Mutating a nanobody against a Planctomycetota DUF4258 protein

The target, a DUF4258 domain-containing protein from Planctomycetota: MQLFQKLKTLVFEERYVIGQHASERLEERGMMEWQAVVGLANGVLLKERLDAQPNPIIEVSQILEDGTRVKAVWSYLGNSGFAKLVTVHYFDEE

The starting binder, a 122-residue nanobody: QVQLQESGGGLVQAGGSLRLSCAASGNITRNNLMGWYRQAPGKEREFVASITRGGNTNYADSVKGRFTISRDNAKNTVYLQMNSLKPEDTAVYYCAVELFSSVYPGEDDEYWGQGTQVTVSS

Co-folded model of the target and the binder:
């Protein structure tokens, strides 16, 4: 839970980056990066992987502005103090 | 390949100012994070400041209010304006860039410059 709160704080403070893969996944559905960013605040934590190397991650269920549900993977970049949106998975994918 | 070239280091008296520059060249992804780190003799390298392509910044507490990071996206160049310098700021300053191309959590390419010496005398 501590990592989830830290990443929410970073994203609220606009200290985040969007990974290239996440950007491509959002573009495939015509979604803007800001939609995934704002969805983190009310997201539901699914998993924390504090042991992940080199950086810890969380998996969060989020709802995009248009109502689309995604599983977002966020990482904490400890060297620079930024959150990174690593990827998104759409729940309507098999 | 990415190459980083720092410049602007030197000797300055306490209370003075320096401006560091770092030009990045090579295959740089659009989404990247540029930053400055420093290493004093006998100490571990520490974070100083970072900046996104969009201009969002982060600073170490020890430099907030005295140092300002900025960047020129057209030139892939990052700057560090260092004011009110203290002897404790003496270190080799390294420029770094992180590319966010990995599809796996926490695995991204990092590139580092060779460093530029900053010495602050009392």
């Amino acid at each position: 839970m501590q990592l989830f709160q830290k990443l929410k704080t970073l994203v609220f403070e606009e200290r985040y980056v969007i990974g290239q893969h996440a950007s491509e996944r959002l573009e495939e559905r015509g979604m803007m990066e800001w939609q995934a960013v704002v969805g983190l605040a009310n997201g539901v934590l699914l998993k924390e992987r504090l042991d992940a190397q080199p950086n810890p991650i969380i998996e969060v269920s989020q709802i995009l502005e248009d109502g689309t549900r995604v599983k977002a993977v966020w990482s904490y970049l400890g060297n620079s103090g930024f959150a990174k949106l690593v990827t998104v998975h759409y729940f309507d994918e098999e | 390949q990415v190459q980083l070239q720092e410049s602007g280091g030197g000797l300055v008296q306490a209370g003075g100012s320096l401006r560091l520059s770092c030009a990045a060249s090579g295959n740089i992804t659009r989404n990247n994070l540029m930053g400055w780190y420093r290493q004093a003799p006998g100490k571990e390298r520490e974070f100083v400041a970072s900046i996104t392509r969009g201009g969002n910044t982060n600073y170490a507490d020890s430099v907030k209010g005295r140092f300002t990071i900025s960047r020129d996206n057209a030139k892939n160049t990052v700057y560090l304006q260092m004011n009110s310098l203290k002897p404790e700021d003496t270190a080799v300053y390294y420029c770094a860039v992180e590319l966010f191309s990995s599809v796996y959590p926490g695995e991204d390419d990092e590139y580092w410059g060779q460093g530029t010496q900053v010495t602050v005398s009392s």

The site considered here included the target's Val17–Ile18 strand, helical residues Gln20, His21, Ser23 and Glu33, strand residues Leu77, Phe82 and Lys84, and loops carrying Glu14, Arg15, Pro54 and Ser80. Numbering is sequential along each chain, without antibody conventions, and every mutation was in the binder. All structures and binding effects were computed; none was measured.

Each design was built on and compared with the baseline, the best design so far. The first baseline was the starting nanobody, which could not be placed reliably on the target.

Following Ser102→Thr + Glu110→Leu, the binder was predicted to bind about as strongly as before. These CDR3 mutations added a methyl group and replaced a charge with a hydrocarbon, but the binding mode remained undefined. Neither was kept.

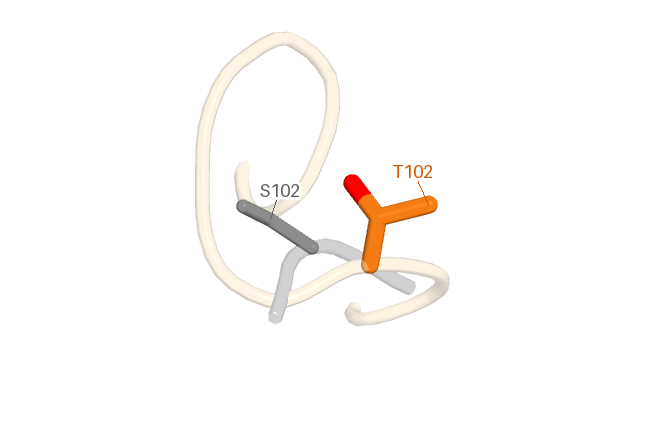
Ser102→Thr, with no target residue near enough to draw; close-ups show the old side chain in gray, the new in orange and target residues in blue. Dashes in these pictures mark polar contacts in a single prediction; the discussion ignores those that don't recur across predictions.

Incorporating Asn56→Tyr + Thr57→Val reduced predicted affinity. The pair made CDR2 bulkier and more hydrophobic, but without a trustworthy pose no contact could explain the loss.

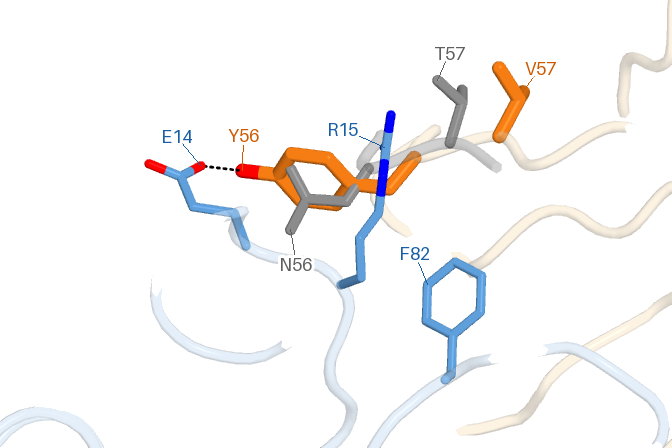
Asn56→Tyr + Thr57→Val, with the target's Glu14, Arg15 and Phe82.

When edited by Phe100→Pro + Ser101→Glu, the binder was expected to bind less strongly. Proline removed an aromatic ring and a backbone NH from CDR3, and glutamate added a charge. Either might have hurt, but the placement was still uncertain.

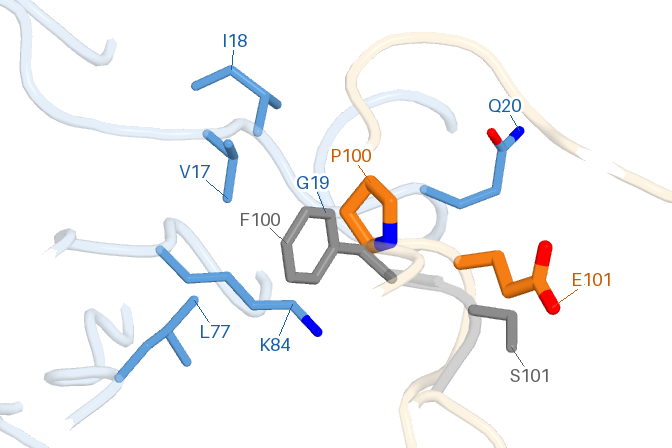
Phe100→Pro + Ser101→Glu, with the target's Val17 to Gln20, Leu77 and Lys84.

The predicted effect of Asn56→Tyr + Tyr104→Trp was weaker binding. Enlarging side chains in both CDR2 and CDR3 produced no dependable pose. Tyr56 had now appeared in two designs predicted to bind more weakly, though never alone.

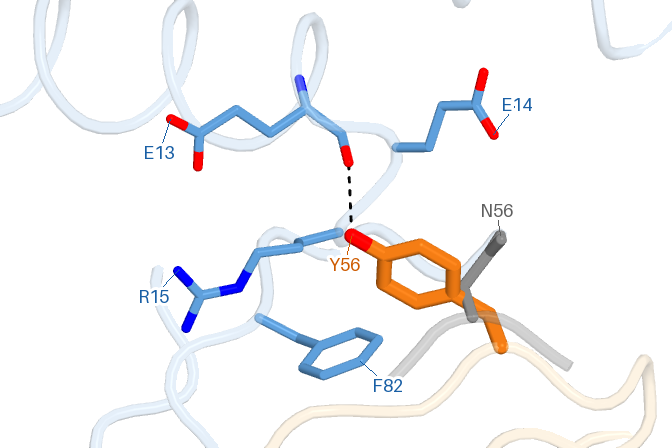
Asn56→Tyr, with the target's Glu13, Glu14, Arg15 and Phe82.

For the Thr52→Gln + Ser102→Asp variant, predicted binding deteriorated. CDR2 received a longer polar side chain and CDR3 a negative charge, again with no reliable contacts to interpret.

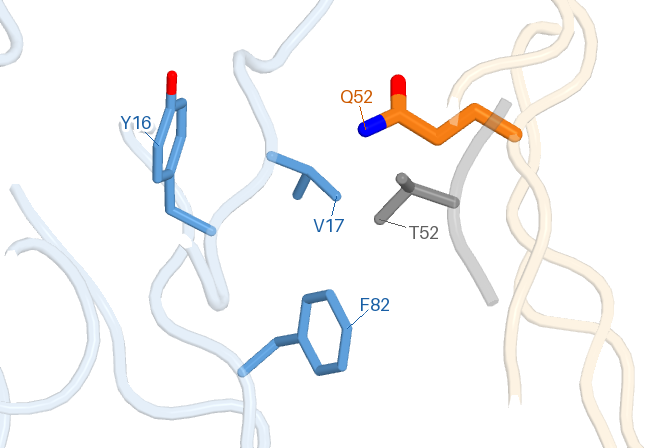
Thr52→Gln, with the target's Tyr16, Val17 and Phe82.

Following Ser50→Gln, the binder was predicted to bind more weakly. A long amide evidently served less well than a small hydroxyl at this CDR2 position, though the unsettled model could not show why. The starting sequence remained the baseline.

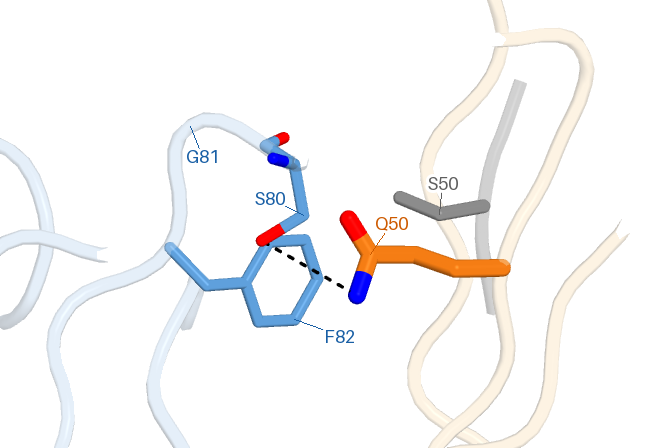
Ser50→Gln, with the target's Ser80, Gly81 and Phe82.

Incorporating Thr52→Ser + Asn56→Ser greatly boosted predicted affinity. A well-defined complex emerged, with both serines against the target's Phe82 and Ser56 hydrogen-bonded to the backbone of target Glu14. Trimming these side chains plausibly let CDR2 settle close to the aromatic ring, although their separate contributions were unknown. This design became the baseline.

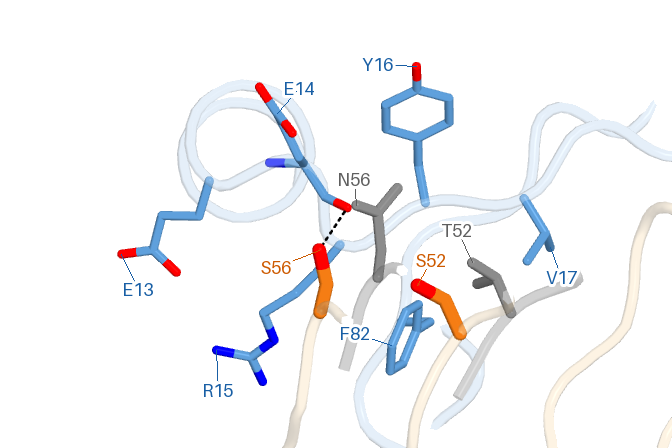
Thr52→Ser + Asn56→Ser, with the target's Glu13 to Val17 and Phe82.

When edited by Gly106→Trp, the binder was expected to bind more strongly. The CDR3 glycine had made no lasting contact, whereas tryptophan lay against the target's Pro54, Ile57 and Val86. The backbone of binder Pro105 also gained a hydrogen bond to target Lys84. The large ring probably helped by covering a nonpolar patch, and it was carried forward.

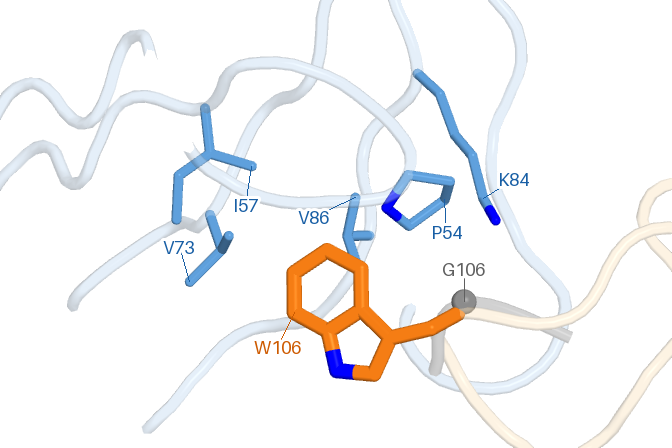
Gly106→Trp, with the target's Pro54, Ile57, Val73, Lys84 and Val86.

The computed effect of Glu107→Met was weaker binding. The glutamate had no persistent partner, and methionine merely grazed target Lys84. Despite gains elsewhere, binder Phe100 lost its backbone hydrogen bond with target Gln20, and Trp106 left target Pro54. This suggested that an idle-looking residue could influence how the rest of CDR3 sat.

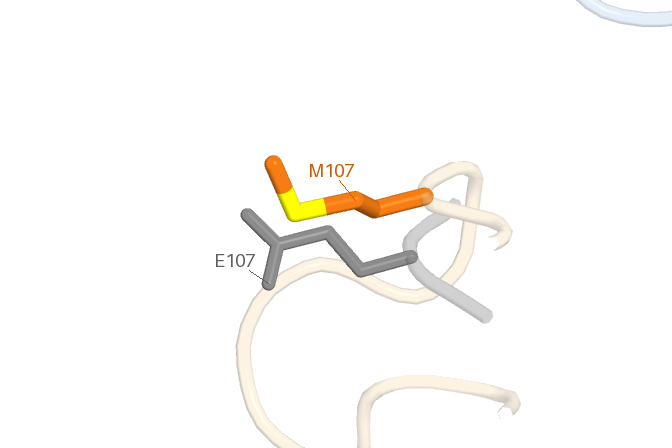
Glu107→Met, with no target residue near enough to draw.

For the Phe100→Tyr + Ser101→Trp variant, predicted binding deteriorated sharply. Phe100 had nestled against the target's Val17, Leu77 and Lys84 and bonded backbone to backbone with Gln20, which Ser101 lightly touched. Afterwards, no reliable pose remained. A hydroxyl in that largely nonpolar setting, a bulky neighbor, or both may have prevented a close fit.

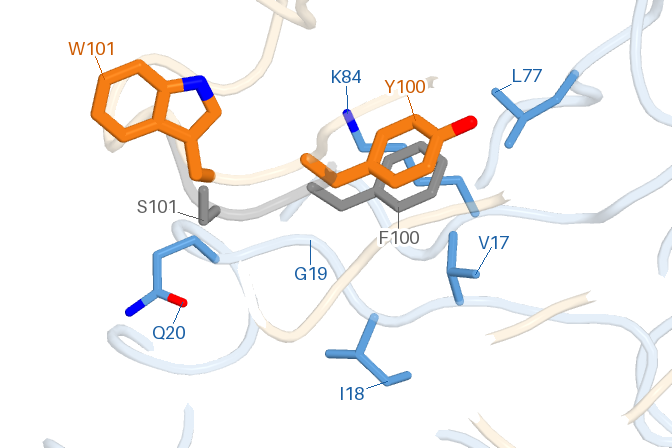
Phe100→Tyr + Ser101→Trp, with the target's Val17 to Gln20, Leu77 and Lys84.

Following Glu98→Asn, the binder was predicted to bind more weakly. The CDR3 glutamate had brushed target Ser80, while the shorter, neutral asparagine held no steady contact. Some packing appeared elsewhere, but the backbone bond between binder Phe100 and target Gln20 disappeared again, which may have mattered more. The Trp106 design remained the baseline.

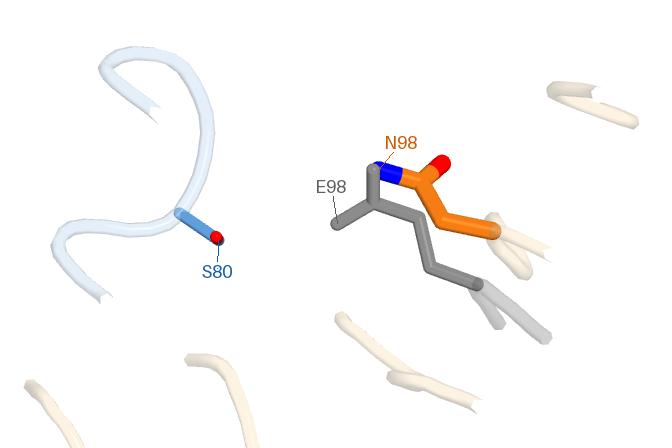
Glu98→Asn, with the target's Ser80.

Incorporating Asn31→Phe + Ser56→Gly boosted predicted affinity. In CDR1, Asn31 had hydrogen-bonded to the backbone of target Ile18; phenylalanine instead rested on Gly19, Gln20 and Ser23. Gly56 gave up serine's bond to target Glu14 and its packing on Arg15 and Phe82, retaining only glancing contact. Meanwhile, binder Arg30 gained a hydrogen bond to target Ser23 and a salt bridge with Glu33, and binder Glu98 bonded to target Ser80. The new contacts apparently outweighed those lost, though neither mutation was tested alone. Both entered the baseline.

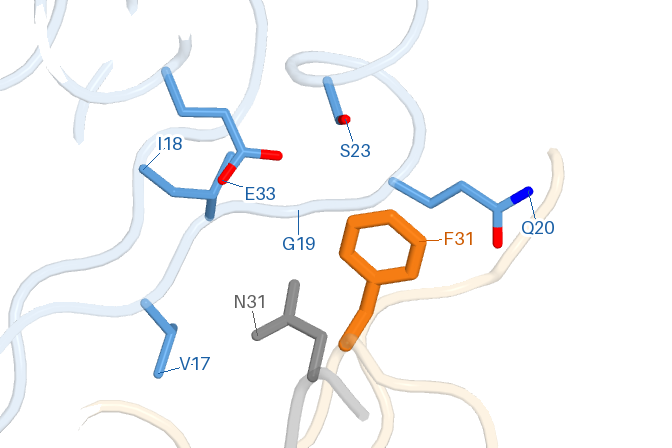
Asn31→Phe, with the target's Val17 to Gln20, Ser23 and Glu33.

When edited by Gly56→Thr + Trp106→Phe, the binder was expected to bind far less strongly. Gly56 had skimmed the target's Glu14 and Phe82, and Trp106 had covered Pro54; neither replacement kept a stable contact. Branched threonine may have fitted poorly where serine and glycine were accepted, and the smaller ring may have fallen short of the proline.

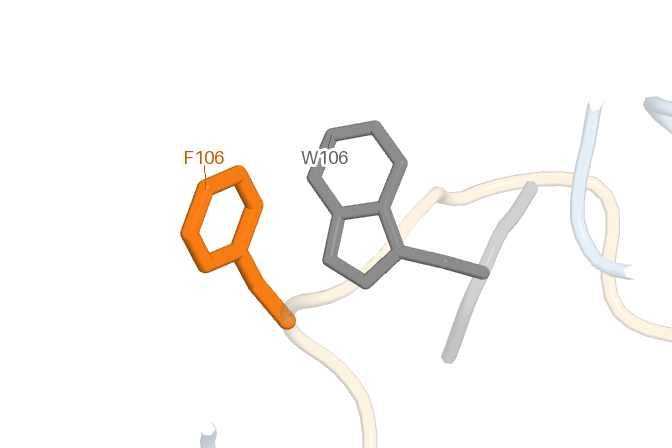
Trp106→Phe, with the old binder laid onto the new pose and no target residue near enough to draw.

The predicted effect of Pro105→Gly was much weaker binding. Proline had leaned on target His21, with its backbone bonded to Lys84, whereas glycine only brushed Asn55, Leu77 and Lys84. The binder shifted and, despite new contacts, lost the Arg30 links to target Ser23 and Glu33. Proline probably supplied both packing surface and rigidity to CDR3.

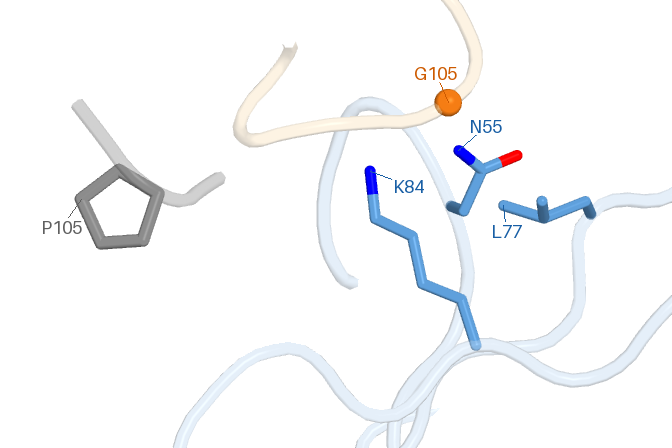
Pro105→Gly, with the target's Asn55, Leu77 and Lys84 and the old binder laid onto the new pose.

For the Ser101→Asn + Asp108→Thr variant, predicted binding deteriorated severely. Ser101 had hydrogen-bonded to target Gln20, and Asp108 had formed a salt bridge with target Lys84. Asparagine found no steady partner, and uncharged threonine made only faint contacts. Binder Arg30 also lost its partners, suggesting that one or both CDR3 residues helped align the wider interface.

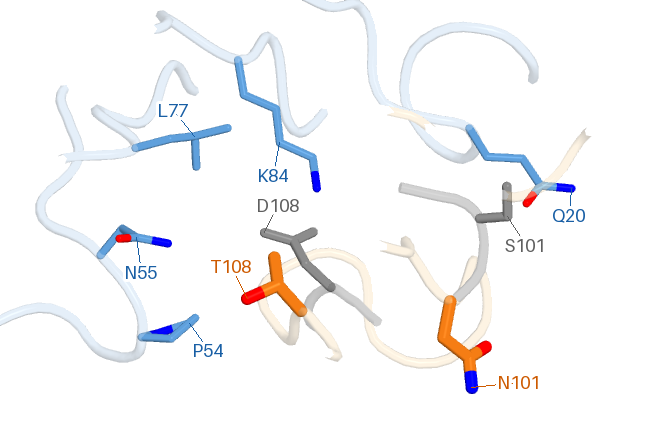
Ser101→Asn + Asp108→Thr, with the target's Gln20, Pro54, Asn55, Leu77 and Lys84.

Following Ser50→Ile, the binder was predicted to bind about as strongly as before. Serine's hydrogen bond to the backbone of target Ser80 gave way to packing on Ser80 and Phe82, while binder Phe47 and Glu98 lost their Ser80 contacts. Nonpolar packing seemed to offset the losses, so size alone was unlikely to explain the earlier glutamine result. The baseline was unchanged.

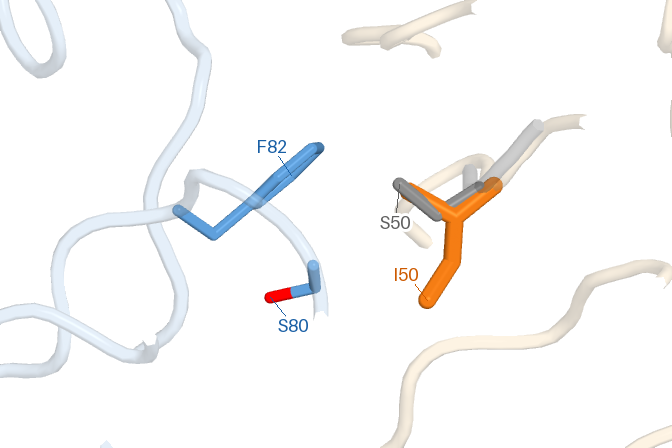
Ser50→Ile, with the target's Ser80 and Phe82.

Incorporating Phe31→Arg + Leu33→Arg drastically reduced predicted affinity. Phe31 had covered the target's Gly19, Gln20 and Ser23, and Leu33 had sat against Val17 and Phe82. With the arginines, the binder could no longer be placed reliably. Burying charge on these uncharged surfaces was probably costly, though either mutation could have been responsible.

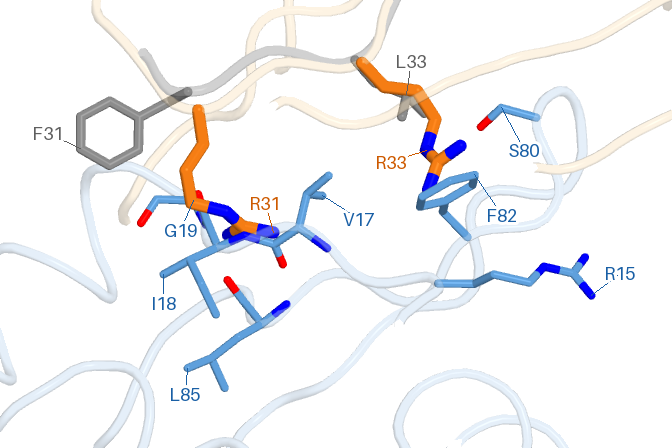
Phe31→Arg + Leu33→Arg laid onto the earlier design's pose, with target residues including Arg15, Val17, Gly19 and Phe82.

The best design overall carried Asn31→Phe + Thr52→Ser + Asn56→Gly + Gly106→Trp. It was predicted to bind far more strongly than the start, through a confidently modelled interface.

Its sequence: QVQLQESGGGLVQAGGSLRLSCAASGNITRFNLMGWYRQAPGKEREFVASISRGGGTNYADSVKGRFTISRDNAKNTVYLQMNSLKPEDTAVYYCAVELFSSVYPWEDDEYWGQGTQVTVSS

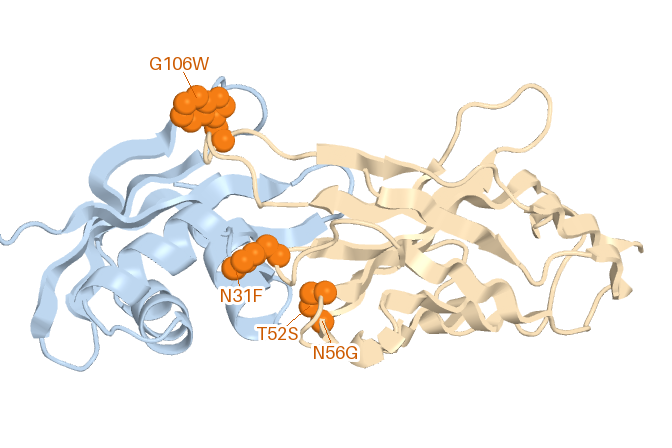
The final complex, with the target pale blue, the binder pale orange and side chains differing from the start as orange spheres.

For this target, the predictions favored nonpolar cover from the binder: Phe100 on Val17, Leu77 and Lys84, Leu33 on Val17 and Phe82, Phe31 at the start of the Gln20 helix, a rigid Pro105 on His21, and a large Trp106 on Pro54. Near target Phe82, they favored small residues at binder positions 52 and 56, while position 50 accepted serine or isoleucine.

Polar partners completed the modelled fit. Binder Arg30 and Asp108 met the opposite charges of target Glu33 and Lys84, and Ser101 and the Phe100 backbone held target Gln20. Binder Tyr37, Ser50, Asn58 and Glu98 hydrogen-bonded to the target's Asn79–Ser80 loop.

The predictions argued against Gly105, Met107, Asn98 and Gln50 in the binder, each tested alone. Paired mutations also cautioned, less conclusively, against larger residues at 52, 56 or 101, replacing Phe100, arginines at 31 and 33, a smaller ring at 106, and removing the charge at 108.